Scientist: What surface does this minibinder cover on its target, an iron ABC transporter substrate-binding protein from Cyanobacteriota?

Target: MANIQFVNEDKVAIAANGANLRLEALEKGIDIYKLIGKMTNCGGVGQCGTCIVEIVEGMENLSAKTNFEERKLKKKPETYRLACQTLVNGPVSVKTKP

Starting binder: GVIVTENQLIEIFFRVAALMRKYGLSIHDAASVFAYGDVVEELSDGTYLVNEEALAQEAINQFEDTGVSKSELQEIAEFIKREVKKYAN

Predicted complex (target, then binder):
């Protein structure tokens, strides 16, 4: 089981290993998109790069960055992930809207 | 940086997206340029601080390794700065 802490929202999602971070956030009513992302996001299919989160702890418990993430995040801190591309396999603390 | 309203940010976004579309970049590509807090920051009063230099550089950074030419990226970057600066008073 994966314990996902959403630091800004003070909420916890408990999910099976392999859970999609974007979907778990949405199921908890967590607003992961800023204004433009709310208007134009790709629905989690890996086209837009607007589902950005910062990993505070537990980076080692996440799936490897996808090629899409590598392109979109190449000049951003290594702690940044795209929630739609991130699978959670253990405890993690996540900060939305960095 | 330039402080803009929500409606002004939306106007800037769609004008930038329209230019990017001319060079084969989608509205999703445009959205990714505006996605970061160091580029666009929401303020406590509901307005937005737009760092026009960071926003222009982000467009270059994200697409410099794509089919968009260097001159097209520079045009986008300069357009971004001009559009944001329209609200700088």
């Amino acid at each position: 089981m994966a314990n996902i802490q959403f630091v800004n929202e003070d909420k916890v999602a408990i999910a099976a290993n392999g859970a999609n971070l974007r979907l778990e956030a949405l199921e908890k009513g967590i607003d992961i998109y800023k204004l433009i992302g709310k208007m134009t996001n790709c629905g989690g299919v890996g086209q837009c790069g607007t589902c950005i989160v910062e990993i505070v702890e537990g980076m080692e418990n996440l799936s490897a960055k996808t090629n899409f993430e590598e392109r979109k995040l190449k000049k951003k801190p290594e702690t940044y992930r795209l929630a739609c591309q991130t699978l959670v396999n253990g405890p993690v603390s996540v900060k939305t809207k960095p | 940086g330039v402080i803009v309203t929500e409606n002004q940010l939306i106007e800037i976004f769609f004008r930038v997206a329209a230019l990017m579309r001319k060079y084969g970049l989608s509205i999703h590509d445009a959205a990714s340029v505006f996605a970061y807090g160091d580029v666009v920051e929401e303020l406590s009063d509901g307005t937005y601080l737009v760092n026009e230099e960071a926003l222009a550089q982000e467009a270059i950074n994200q697409f410099e390794d794509t089919g968009v030419s260097k001159s097209e990226l520079q045009e986008i970057a300069e357009f971004i700065k001009r559009e944001v600066k329209k609200y700088a008073n």

Colleague: It covers a hydrophobic patch at target Leu35, Ile36 and Met39, a loop from Thr40 to Thr50, and a positive cluster of Lys72, Lys74, Lys75 and Lys76. All structures and binding effects here are computed, not measured.

Scientist: What comes of changing binder His28 to Tyr, Ser32 to Asp and Glu64 to Tyr?

Colleague: This mutant is predicted to improve binding and becomes the current lead. Tyr28 gives up a hydrogen bond but covers more of the target loop. Asp32 forms a salt bridge with target Lys72 and a hydrogen bond to the Gly49 backbone. Tyr64 trades salt bridges for packing against target Lys75. No single change can be credited.

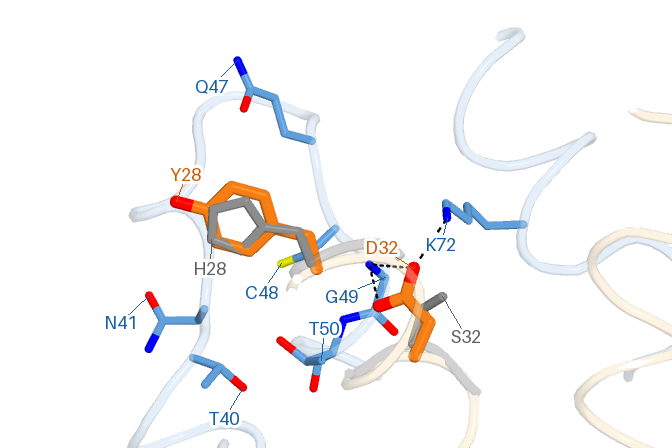
His28 to Tyr and Ser32 to Asp (old side chains gray, new orange) near target Thr40, Gly49 and Lys72 (blue). In every panel, a dashed line is a polar contact in that particular model; the discussion ignores those that don't recur across predictions.

Scientist: And Ile27 to Leu, Asn61 to Asp and Ser71 to Glu?

Colleague: The combination is computed to be favorable and is kept. Asp61 adds a salt bridge to target Lys75, plausibly the reason, since Leu27 simply preserves contact with target Thr40 and Glu71 has no consistent partner.

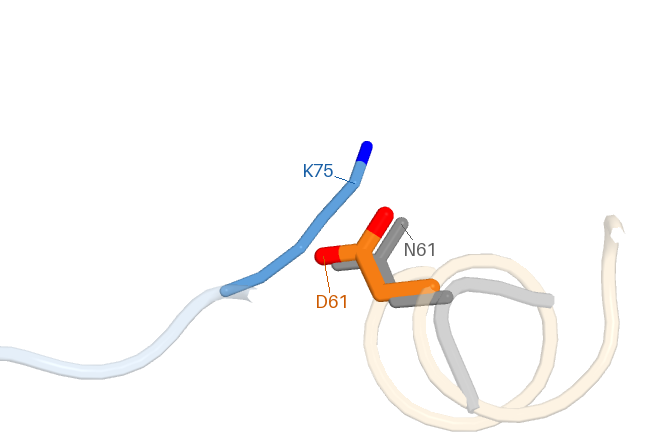
Asn61 to Asp beside target Lys75.

Scientist: What about Ala31 to Leu, Ala35 to Arg and Gly37 to Asp?

Colleague: They are predicted to impair binding severely, so the current lead stays. No reliable arrangement emerges. Both alanines sat close to the target around Thr50, so larger side chains may not fit.

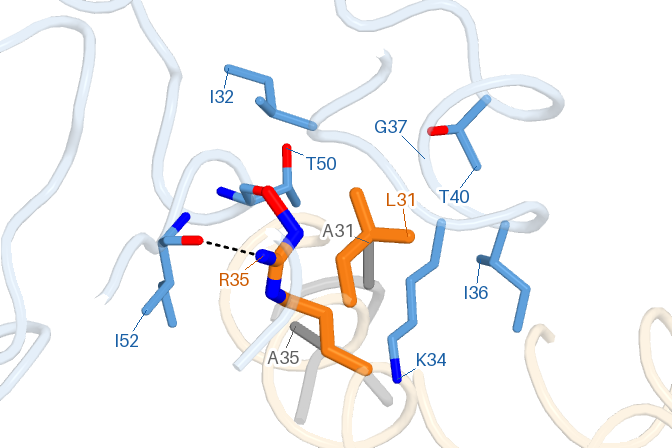
Ala35 to Arg and Ala31 to Leu near target Ile36, Thr40 and Thr50.

Scientist: Phe14 to Tyr, Leu27 to Asn and Gly37 to Glu?

Colleague: These are predicted to stabilize the complex and carry forward. Glu37 retains the backbone hydrogen bond to target Pro98 and adds a salt bridge to Lys34, which may outweigh Asn27's looser contact with target Thr40. Tyr14 meets target Met39, as phenylalanine did.

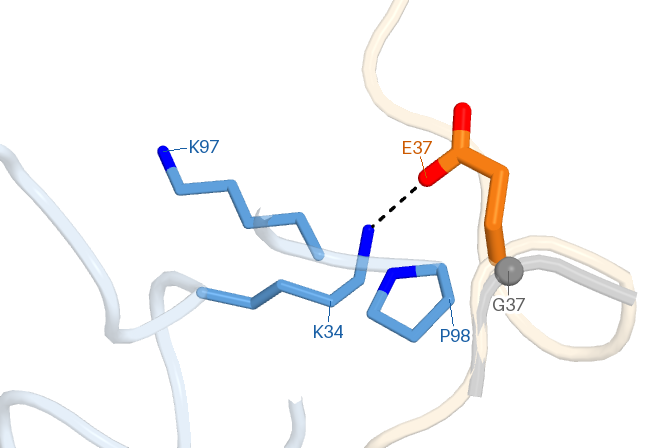
Gly37 to Glu with target Lys34, Lys97 and Pro98.

Scientist: How do Glu6 to Tyr, Glu58 to Gln and Gln62 to Asp fare?

Colleague: They are computed to be highly unfavorable and are dropped. The binder cannot be placed with confidence. Neutralizing Glu58 removes its salt bridge to target Lys76, one possible cause.

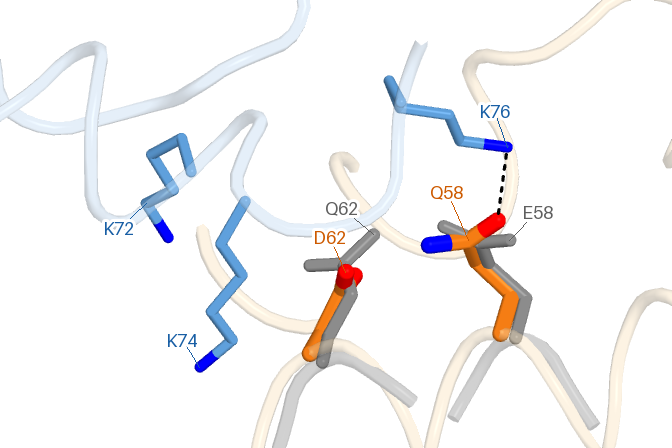
Gln62 to Asp and Glu58 to Gln near target Lys72, Lys74 and Lys76.

Scientist: Ile10 to Gly, Asp29 to Val and Tyr64 to Met?

Colleague: This mutant is predicted to destabilize the complex greatly and is set aside. Its placement is uncertain, but glycine removes the side chain covering target Leu35 and Met39 and can weaken a helix. Valine cannot replace the salt bridge to target Lys72.

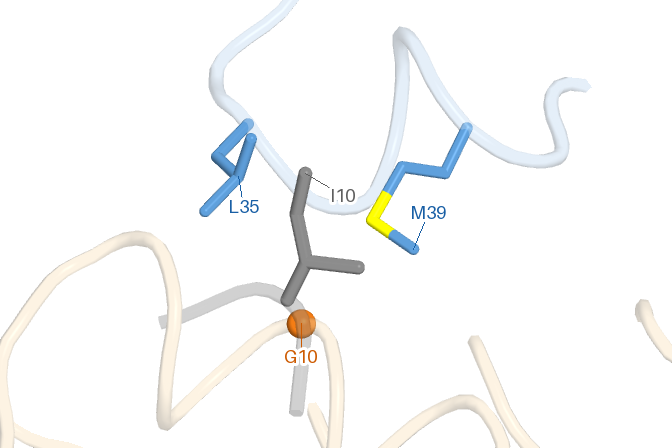
Ile10 to Gly beside target Leu35 and Met39.

Scientist: What of Ile10 to Val, Tyr28 to Lys and Glu58 to Lys?

Colleague: Together they are predicted to impair binding sharply, leaving the current lead in place. There is no dependable structure, though new lysines could be repelled by this lysine-rich target, especially where binder Glu58 paired with target Lys76.

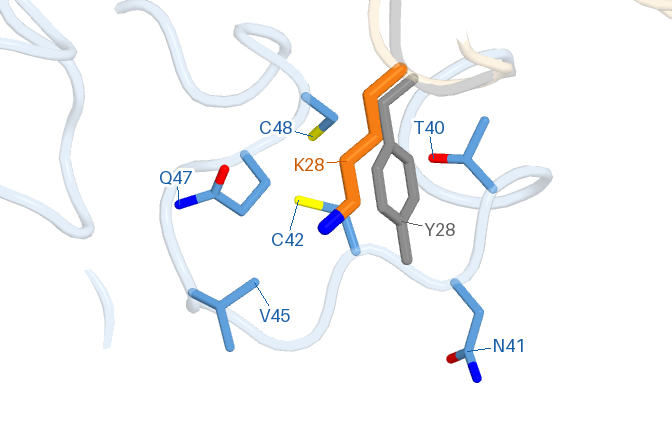
Tyr28 to Lys near target Thr40, Cys42 and Cys48.

Scientist: Glu6 to Ile, Asn27 to Arg and Val40 to Ala?

Colleague: That set is computed to be unfavorable and is not kept. Arg27 rests against target Thr40, and Ala40 preserves a backbone hydrogen bond to target Lys34. However, binder positions 6 and 10 loosen on target Leu35, and Asp61 loses its salt bridge, which may explain the cost.

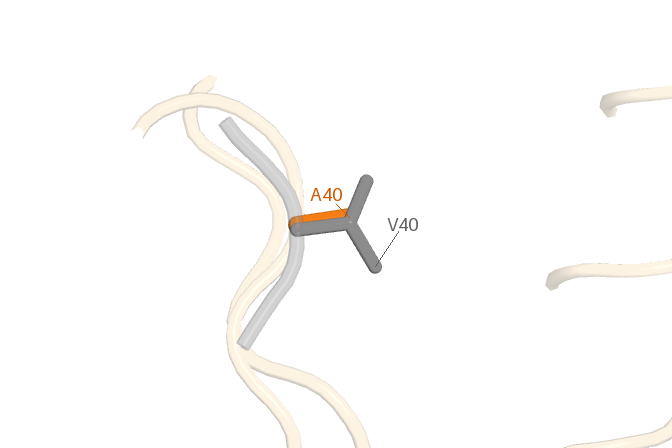
Val40 to Ala in the binder.

Scientist: And Ala31 to Trp, Tyr48 to Leu and Glu58 to Asp?

Colleague: They are predicted to destabilize the complex markedly, so none stays. The binder sits differently: Trp31 meets target Val45, Gln47 and Cys48, Asp58 pairs with target Arg71 and Lys72, and Leu48 has no lasting contact. Tryptophan's bulk may force the shift.

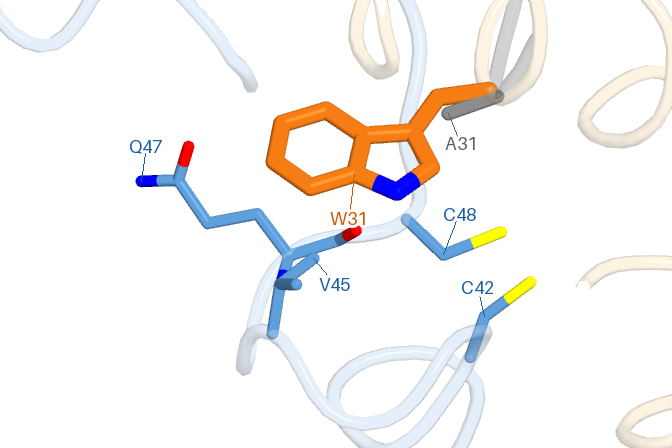
Ala31 to Trp near target Val45, Gln47 and Cys48, with the binders overlaid.

Scientist: How about Ala31 to Ser, Tyr36 to Phe and Glu58 to Asn?

Colleague: This mutant is computed to be strongly unfavorable and is discarded. Ser31 gains a hydrogen bond to target Thr40, and Phe36 maintains the aromatic packing. But Asn58 loses the salt bridge to target Lys76, and binder Gln62 and Tyr64 release target Lys74 and Lys75, respectively. A weaker hold on that cluster may be responsible.

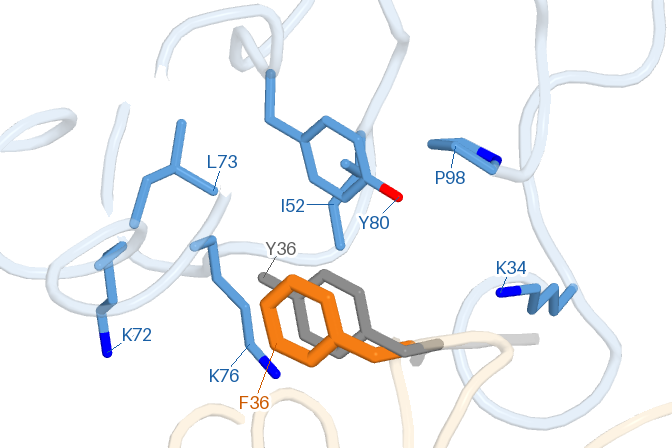
Tyr36 to Phe among target Ile52, Leu73, Lys76 and Tyr80.

Scientist: Asp29 to Tyr, Asp32 to Ser and Glu58 to Asp?

Colleague: These are predicted to impair binding greatly, and the current lead holds. Asp58 still pairs with target Lys76, so suspicion falls more on binder positions 29 and 32, which lose their salt bridges to target Lys72.

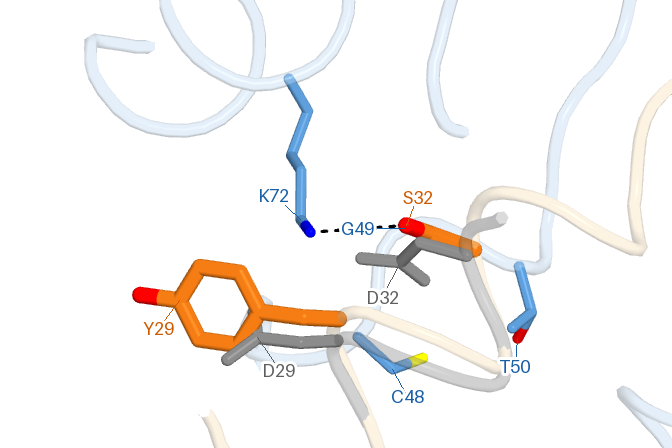
Asp32 to Ser and Asp29 to Tyr near target Gly49 and Lys72.

Scientist: What happens with Glu6 to Ser, Tyr36 to Ser and Tyr64 to Glu?

Colleague: The result is computed to be very unfavorable, and nothing carries over. Ser36 makes hydrogen bonds but lacks the ring that lay against target Ile52, Lys76 and Tyr80, while Ser6 only grazes target Leu35. Glu64's salt bridge to target Lys75 apparently cannot repay the lost packing.

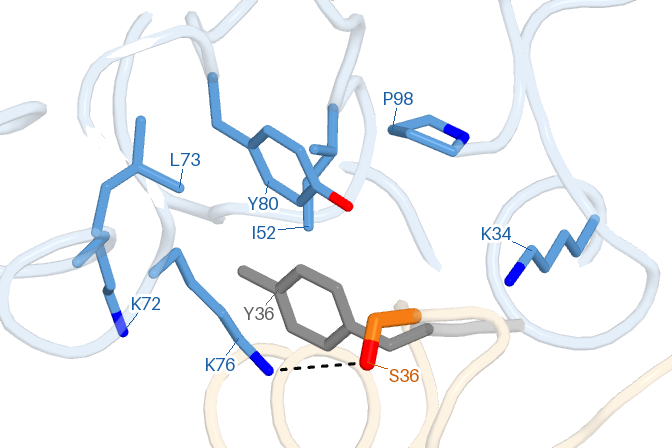
Tyr36 to Ser among target Ile52, Lys76 and Tyr80.

Scientist: And Tyr48 to Val?

Colleague: That change is predicted to improve binding and joins the current lead. Val48 gives up contact with target Leu35, while binder Glu42 now lies against target Lys34 and hydrogen-bonds to the Leu35 backbone. Perhaps the smaller valine, which suits a strand, lets Glu42 approach.

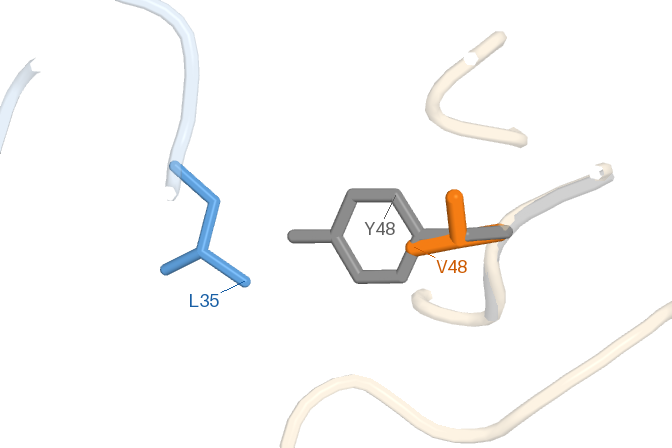
Tyr48 to Val near target Leu35.

Scientist: Ala31 to Leu by itself?

Colleague: It is predicted to destabilize the complex severely, so alanine stays. No trustworthy arrangement is found. Ala31 fits against target Thr40, probably with too little room for leucine, consistent with the earlier bulky substitutions there.

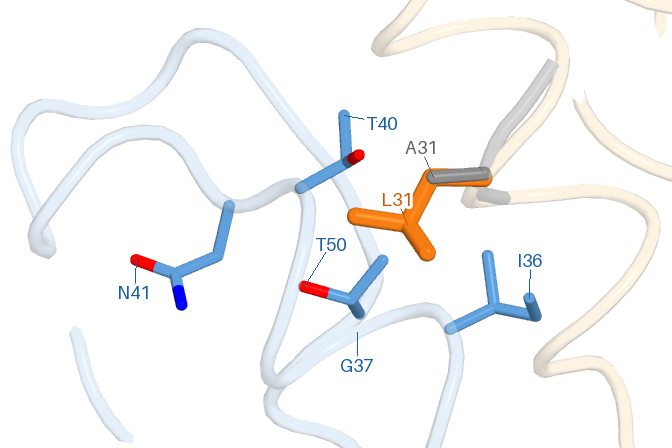
Ala31 to Leu, overlaid near target Ile36, Thr40 and Thr50.

Scientist: What about Ile10 to Val, Glu37 to Gln and Gln62 to Val?

Colleague: They are predicted to impair binding and are left out. Val10 no longer reaches target Leu35, Gln37 reduces the salt bridge with target Lys34 to a hydrogen bond, and Val62 loses target Lys74. Each could contribute.

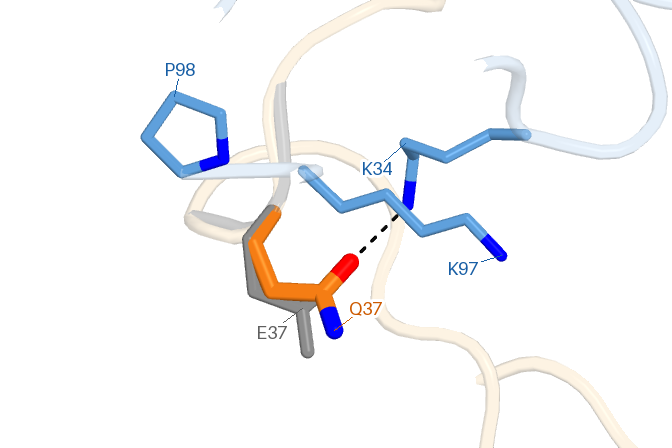
Glu37 to Gln with target Lys34, Lys97 and Pro98.

Scientist: Glu6 to Phe, Phe34 to Ile and Glu42 to Trp?

Colleague: This mutant is computed to be highly unfavorable and is not adopted. The replaced residues touched target Lys34, Leu35 and Ile36, but without a reliable structure the cause is unresolved.

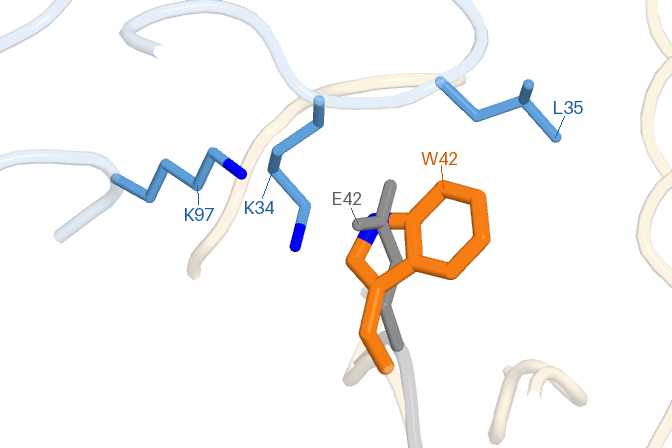
Glu42 to Trp, overlaid near target Lys34, Leu35 and Lys97.

Scientist: Which design comes out best?

Colleague: The current lead, carrying Tyr14, Asn27, Tyr28, Asp32, Glu37, Val48, Asp61, Tyr64 and Glu71. Together these changes are predicted to improve binding greatly over the start.

Final binder: GVIVTENQLIEIFYRVAALMRKYGLSNYDAADVFAYEDVVEELSDGTVLVNEEALAQEAIDQFYDTGVSKEELQEIAEFIKREVKKYAN

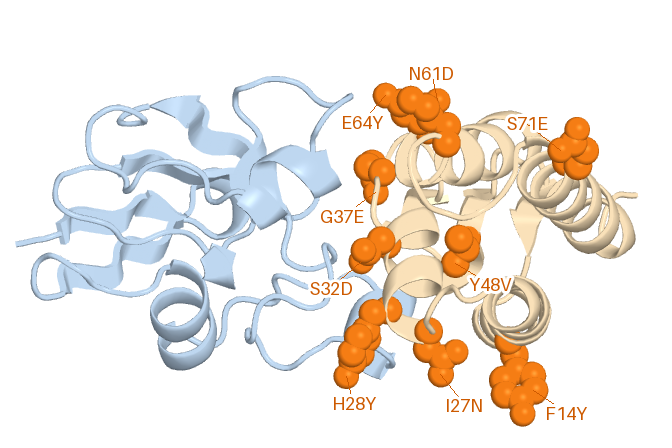
The final complex, with the target pale blue, the binder pale orange and changed side chains as orange spheres.

Scientist: So what does this target want from a binder?

Colleague: The predictions favor acidic side chains facing its lysines: binder Asp29 and Asp32 for target Lys72, Glu37 for Lys34, Glu58 for Lys76, and Asp61 for Lys75. They also favor aromatic packing from binder Tyr28, Tyr36 and Tyr64, hydrophobic Ile10 against target Leu35 and Met39, a small alanine at binder position 31, and valine over tyrosine at 48. They argue against bulk at 31, neutralizing or reversing those acids, and stripping away packing side chains. Only positions 31 and 48 change in isolation, so the other preferences are inferred from combined changes.